Mutating a minibinder against ATP synthase subunit delta

The target is ATP synthase subunit delta from Clostridium botulinum.

Target sequence: MYEYLDRRYALALYEVAEENNKVDEYLKDLKEVVNIIKNSEDICKILKHPEINTSRKKEIFTELFKDKVDDKILSFLLVLIEKDRILYLEEKLKEMEKIYLEKNNMILANVKTVIPLLKEEREELIEKLGNKYNKKIILEEEIDKSIIGGVYVRVGDDVLDGTLSTRLKDIKKMMLKRE

Starting binder sequence: EEEEEREREDARLLRELKEASDNGDIEEAERILRRILRRGNPIAILIALAFMRVFEWRMRRRRRRQ

The predicted pose of the binder on its target:
């Protein structure tokens, strides 16, 4: 139930962002606010403080963020404070990012490698995954020297290995030769 | 009554801190923050520190655009 509500809030904000042609700006603003709240014990203490009521929390957030983020981002934060959901702001961001990918026919691929991918290897992986999923691939690369086999790829819930994807075999061979 | 006057002075200092932050005046913001800290109101201190956090974030954001 809460995940359904998270998506409903995220979709509403996304649609406002689309109407204003500011989807990237809204995502950037929201990511920065999430990071500030996550890394600020002071803001978290304000949000949890037993002597600070909801109205006062909304006043404080208005003073903190008015004219620093888009007015619709501020309005979204104030709604979450009113509904006592502001501490779960990151979950709303994650849903908005999922909606962004869906609307743009994109999919996220998490790639772990022992050494950094070369430009040609990156381009080949994007092409092969794009053909497999019929979507634009967004790679998130991570170096993990502990992995066996040199390459690990996950797309959504799918984990790819050499037996499931012949296109990955060539990339794994190229990376293993470079060791 | 005295408690209400203390709260009003802290509120005034917080508004001055916000103004200094909006103007990019780091030295004035730090002077006001120190005054709030010396006054000792825990809630005012939390709010002031939150303002300084957002101020620092905004200054980093401006440098990336230049």
């Amino acid at each position: 139930m809460y995940e359904y509500l998270d998506r409903r809030y995220a979709l509403a904000l996304y649609e406002v962002a689309e109407e204003n042609n500011k989807v990237d700006e809204y995502l950037k603003d929201l990511k920065e606010v999430v990071n500030i709240i996550k890394n600020s014990e002071d803001i978290c203490k304000i949000l949890k403080h037993p002597e600070i009521n909801t109205s006062r929390k909304k006043e404080i957030f208005t003073e903190l963020f008015k004219d620093k983020v888009d007015d619709k981002i501020l309005s979204f934060l104030l709604v979450l404070i009113e509904k006592d959901r502001i501490l779960y702001l990151e979950e709303k961001l994650k849903e908005m990012e999922k909606i962004y990918l869906e609307k743009n026919n994109m999919i996220l691929a998490n790639v772990k490698t022992v050494i950094p991918l070369l430009k040609e290897e990156r381009e080949e992986l994007i092409e092969k995954l794009g053909n497999k999923y019929n979507k634009k691939i967004i790679l998130e690369e991570e170096i993990d020297k502990s992995i066996i086999g040199g390459v690990y790829v996950r797309v959504g819930d799918d984990v790819l290995d050499g037996t499931l994807s012949t296109r990955l075999k060539d990339i794994k061979k190229m990376m293993l030769k470079r060791e | 009554e005295e408690e209400e006057e203390r709260e009003r002075e802290d509120a005034r200092l917080l508004r001055e801190l916000k103004e200094a932050s909006d103007n990019g005046d780091i030295e004035e913001a730090e002077r006001i923050l120190r005054r709030i800290l010396r006054r000792g109101n825990p809630i005012a201190i939390l709010i002031a520190l939150a303002f300084m956090r957002v101020f620092e974030w905004r200054m980093r954001r401006r440098r990336r655009r230049q």

All structures and outcomes here are computed, not measured, and real binding may differ.

1. Problem: Would A50I/V54F/W57Y/R58W be a predicted step backward for the starting binder? Solution: Yes, predicted binding worsens. All four positions lie on binder helix 3. Before mutation, A50 and V54 sit against the target's hydrophobic I43, L64 and F65, W57 hydrogen-bonds to target E32, and R58 lies against target K68. The variant cannot be placed reliably. Larger side chains may crowd the hydrophobic patch, but no single mutation can be blamed. The starting design remains the parent sequence, the best so far.

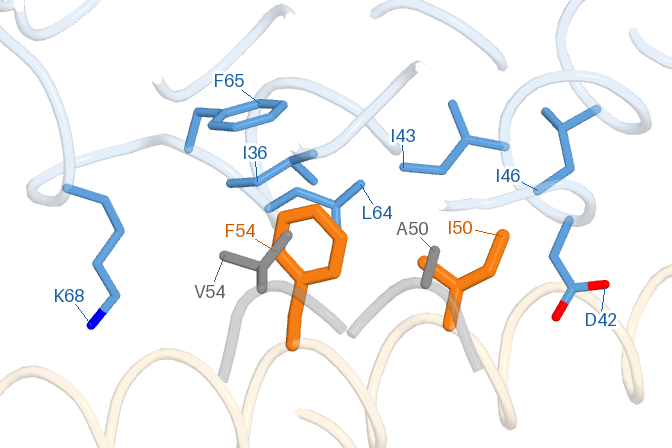
A50I and V54F near target I43, L64 and F65, with old side chains in gray, new ones in orange and target residues in blue. Each close-up shows one of several predicted models, with close polar atoms joined by dashes; some don't hold up in repeat predictions, and the text doesn't count them.

2. Problem: Does I47W strengthen the predicted binding of the binder to the target? Solution: No, predicted binding gets much weaker. Binder I47, on helix 3, makes a hydrophobic contact with target I60. With tryptophan there, no dependable binding arrangement emerges, suggesting that the broad ring fits poorly. I47 stays.

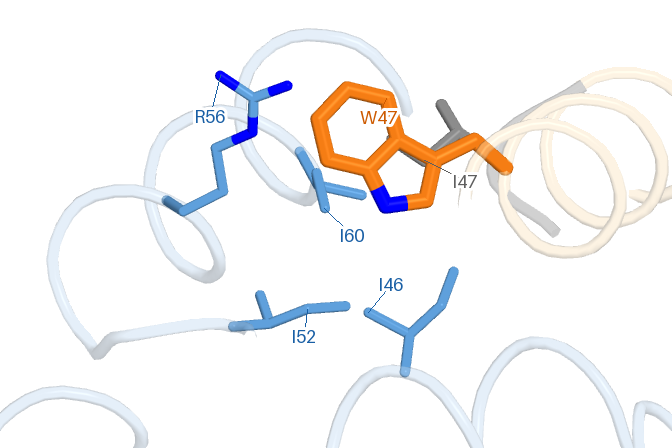
I47W with target I46, I52, R56 and I60.

3. Problem: Explain whether the L49N variant gains or loses predicted affinity compared with the parent sequence. Solution: It gains predicted affinity. Binder position 49, on helix 3, rests against target D42 both before and after, so the contacts do not explain the gain. A polar amide is plausibly a better neighbor for a carboxylate than leucine is. L49N is carried forward.

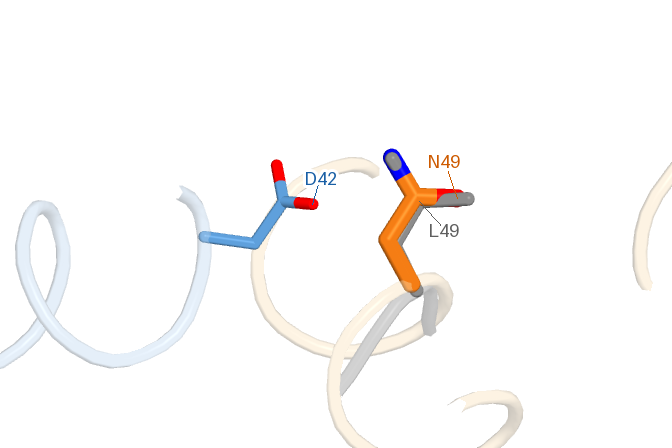
L49N beside target D42.

4. Problem: Could R58Y/R64A give the binder a tighter predicted hold on the target? Solution: Yes, a tighter hold is expected. Binder R58 puts a positive charge beside target K68, whereas tyrosine keeps the contact without the charge. Binder K18 also stops sitting close to that lysine, so reduced repulsion is a likely contributor. Binder R64 only grazes target E32, and alanine makes no lasting contact. The two effects cannot be separated, and both mutations join the parent sequence.

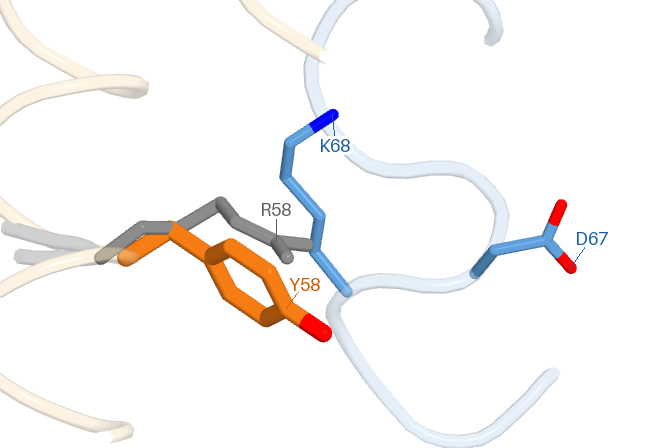
R58Y with target D67 and K68.

5. Problem: In this updated parent sequence, would I47W tighten or loosen the modelled grip on the target? Solution: Loosen it, the prediction says. This time the variant can be placed, and W47 touches target E63 as well as I60. However, binder F51 loses its contact with target E63, and binder D22 loses its salt bridge to target K68. The ring seems to gain its contact at the expense of others. I47 is retained.

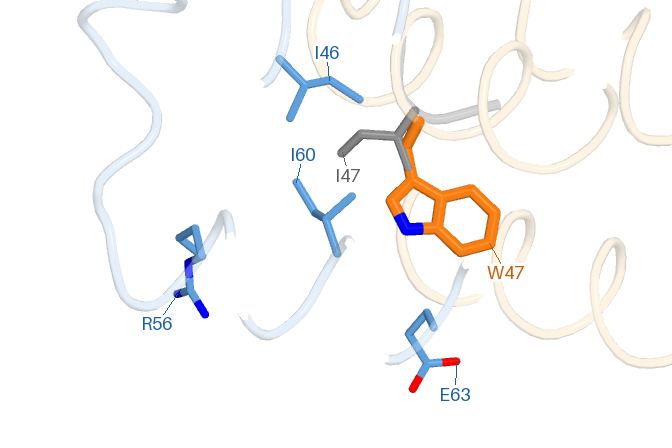
I47W among target I46, R56, I60 and E63.

6. Problem: Would L33H/F51Y/R53F/W57I be a predicted step backward for this binder? Solution: No, it is a predicted step forward. Binder F53 gives up the arginine's hydrogen bond to the backbone of target N39 but lies across target I36, N39 and S40. The smaller I57 keeps only target I36, while binder Y58 takes over the hydrogen bond to target E32. Binder Y51 still touches target E63 and L64, and position 33, on helix 2, stays off the interface.

Elsewhere, binder K18 gains a hydrogen bond to the backbone of target E63 but is again near target K68. Binder A50 parts from target I43 and L64, and binder V54 from target F65. Better packing around target I36 may outweigh these losses, though no mutation is tested alone. All four are carried forward.

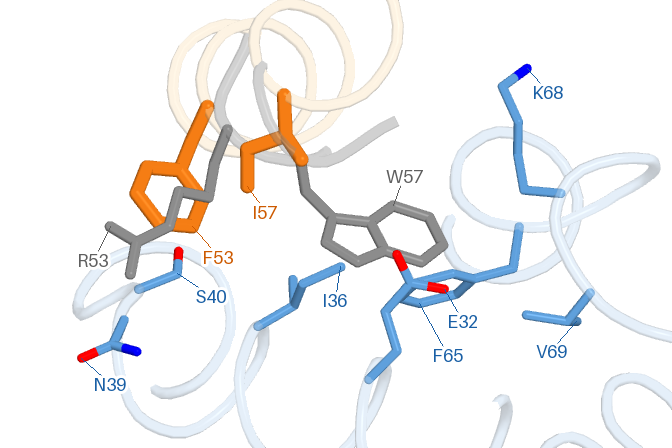
R53F and W57I with target E32, I36, N39 and S40.

7. Problem: Does L46F strengthen the predicted binding of the binder to the target? Solution: No, predicted binding gets weaker. Binder L46, on helix 3, nestles against target D42, K45 and I46. Phenylalanine trades D42 for H49. New contacts appear nearby, including a hydrogen bond from binder N49 to target D42, so the contacts alone do not account for the loss. Leucine's shape may simply fit better, and it stays.

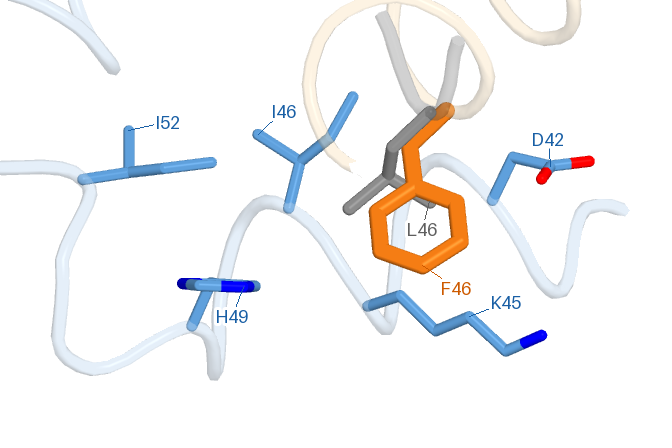
L46F with target D42, K45, I46 and H49.

8. Problem: Explain whether the R61K variant gains or loses predicted affinity compared with the parent sequence. Solution: Neither; predicted affinity is about the same. Either residue at binder position 61, late in helix 3, forms a salt bridge with target E32, suggesting that the positive charge matters more than the group carrying it. The parent sequence keeps R61.

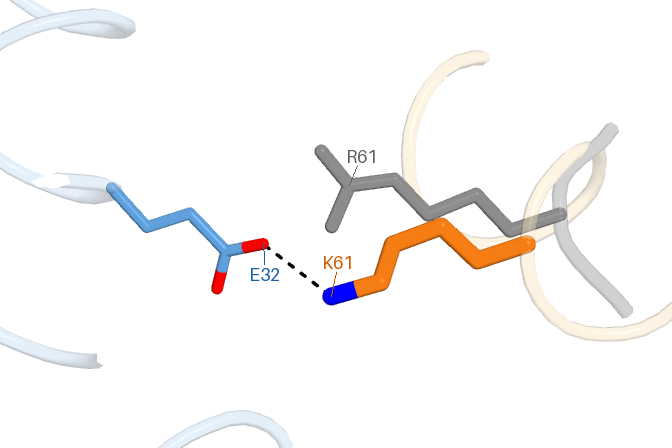
R61K beside target E32.

9. Problem: Could K18A/I43L/L46M/Y58F give the binder a tighter predicted hold on the target? Solution: No, a looser hold is expected. On binder helix 1, A18 removes a like charge near target K68 but also the hydrogen bond to the backbone of target E63. Binder F58 keeps the ring's packing but cannot hydrogen-bond to target E32. Binder L43 still touches target H49 and I52, and M46 adds target H49 to leucine's contacts. The lost hydrogen bonds or altered aliphatic shapes could be responsible. None of these mutations is kept.

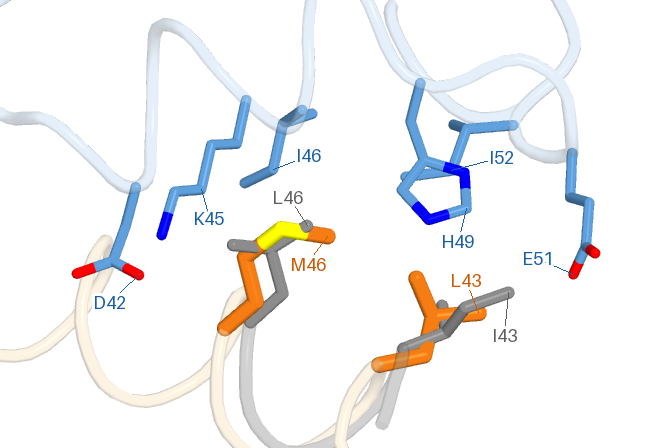
L46M and I43L with target D42, K45, I46, H49 and I52.

10. Problem: Would I47M/N49V/F55G/Y58W tighten or loosen the modelled grip on the target? Solution: Loosen it greatly, according to the prediction. Binder G55 loses phenylalanine's packing against target E63 and L64, and glycine also tends to destabilize helices. Binder W58 touches only target K68, giving up E32 and I36, and binder K18 loses its hydrogen bond. M47 and V49 keep their respective target partners, I60 and D42. Lost aromatic packing is a plausible cause, which a few new contacts elsewhere do not offset. The parent sequence stands.

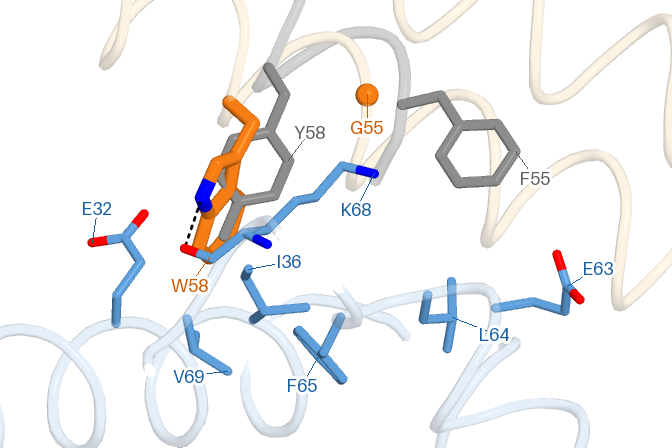
Y58W and F55G with target E32, I36, E63, L64 and K68.

11. Problem: Would I43M/L46Q/A50R/V54P be a predicted step backward for this binder? Solution: Yes, predicted binding worsens sharply. In the parent sequence, these helix 3 residues meet a stretch of the target that includes D42, I46, I52 and L64. The variant has no trustworthy placement. Glutamine and arginine bring polar groups to a largely hydrophobic face, and proline disrupts helices, so several causes are possible. The variant is dropped.

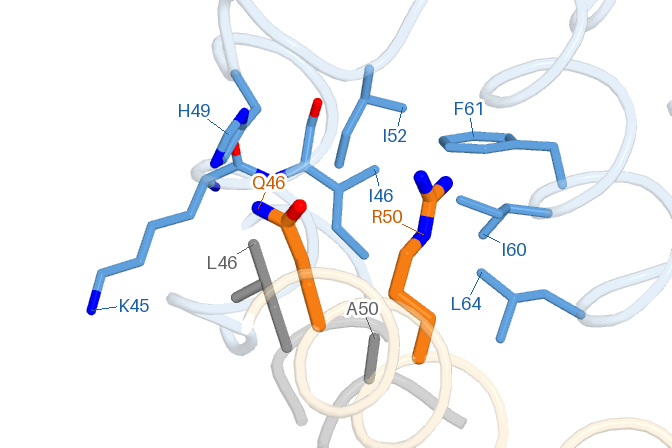
A50R and L46Q, overlaid on the earlier design's pose, with target K45, I46, I60 and L64.

12. Problem: Does I47M/A50P/F53L/Y58I strengthen the predicted binding of the binder to the target? Solution: No, predicted binding gets far weaker. The variant removes both binder rings that lie against target I36, puts proline within helix 3 and changes the residue facing target I60. Its position on the target is uncertain, so lost packing and a distorted helix remain conjectures. Nothing is carried forward.

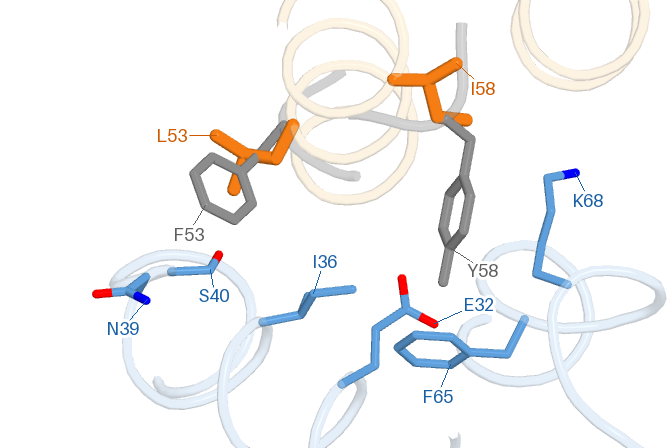
F53L and Y58I, overlaid on the earlier design's pose, with target E32, I36, N39 and S40.

13. Problem: Explain whether the I43M/A50K/Y51H/R61H variant gains or loses predicted affinity compared with the parent sequence. Solution: It loses a great deal of predicted affinity. No convincing complex emerges. Mostly uncharged histidine is a poor substitute for binder R61 opposite target E32, and at position 51 it offers target L64 less hydrophobic surface. Lysine may be too long for binder position 50, and M43 may fit target I52 differently. Their shares in the loss are unknown, and the parent sequence is unchanged.

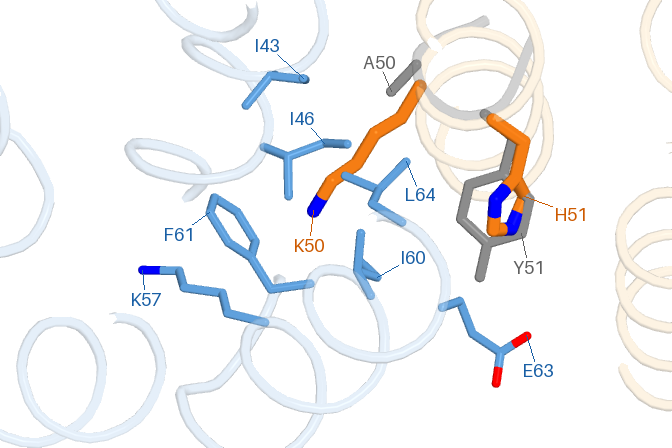
A50K and Y51H, overlaid on the earlier design's pose, with target I43, I46, E63 and L64.

14. Problem: Could I47H/Y58K give the binder a tighter predicted hold on the target? Solution: No, a far looser hold is expected. The variant cannot be docked with confidence. Binder H47 would bring a polar ring to target I60, while lysine at binder position 58 would replace the ring on target I36 and restore a positive charge beside target K68. Either could hurt, and neither is kept.

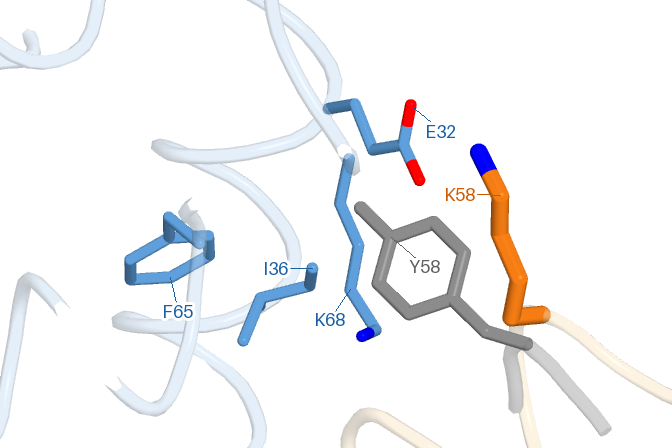
Y58K with target E32, I36, F65 and K68.

15. Problem: Would E19R/I45V/Y58F/A64R tighten or loosen the modelled grip on the target? Solution: Neither, likely. Binder positions 19, 45 and 64 make no persistent target contact before or after. Binder F58 loses the hydrogen bond to target E32 but still lies against E32, I36 and K68, and adds F65. This suggests that the ring matters more than its hydroxyl, and that Y58F alone may not explain the loss in variant 9. The parent sequence is retained.

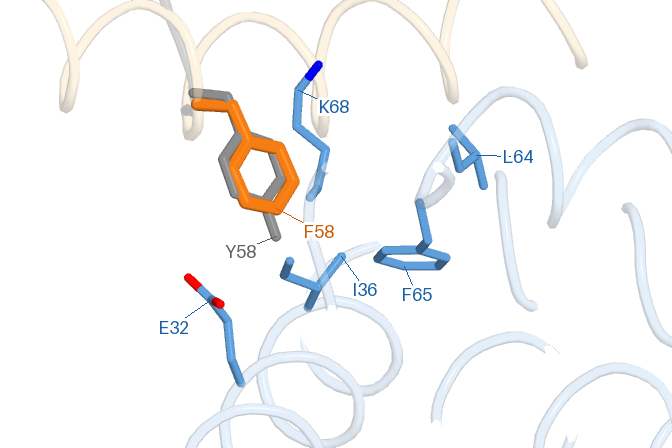
Y58F with target E32, I36, L64, F65 and K68.

The best design overall is variant 6, which carries L33H/L49N/F51Y/R53F/W57I/R58Y/R64A. It is predicted to bind far better than the starting design, with a confidently modelled interface.

Final binder sequence: EEEEEREREDARLLRELKEASDNGDIEEAERIHRRILRRGNPIAILIANAYMFVFEIYMRRRRARQ

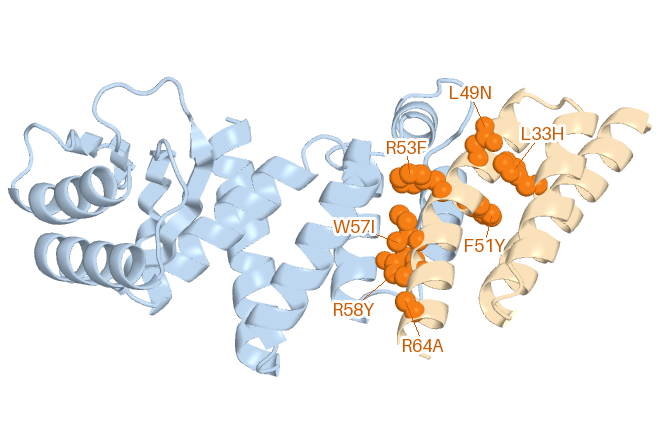
The final complex, with the target in pale blue, the binder in pale orange and side chains that differ from the start as orange spheres.

For this target, the predictions favor an interface carried by binder helix 3. Aliphatic I43, L46 and I47 cover target I52, I46 and I60, respectively, while binder Y51, V54 and F55 gather around target L64. Binder F53, I57 and Y58 surround target I36, with tyrosine or phenylalanine apparently suitable at 58. Polar partners complete the interface: asparagine at 49 beside target D42, arginine or lysine at 61 opposite target E32 and, from helix 1, K18 and D22 reaching target E63 and K68.

The predictions argue most directly against phenylalanine at binder position 46 and tryptophan at 47. On the weaker evidence of combined mutations, they also disfavor replacing the small A50, putting a positive charge or tryptophan at 58, stripping away the interface's aromatic rings, and placing proline or glycine in helix 3.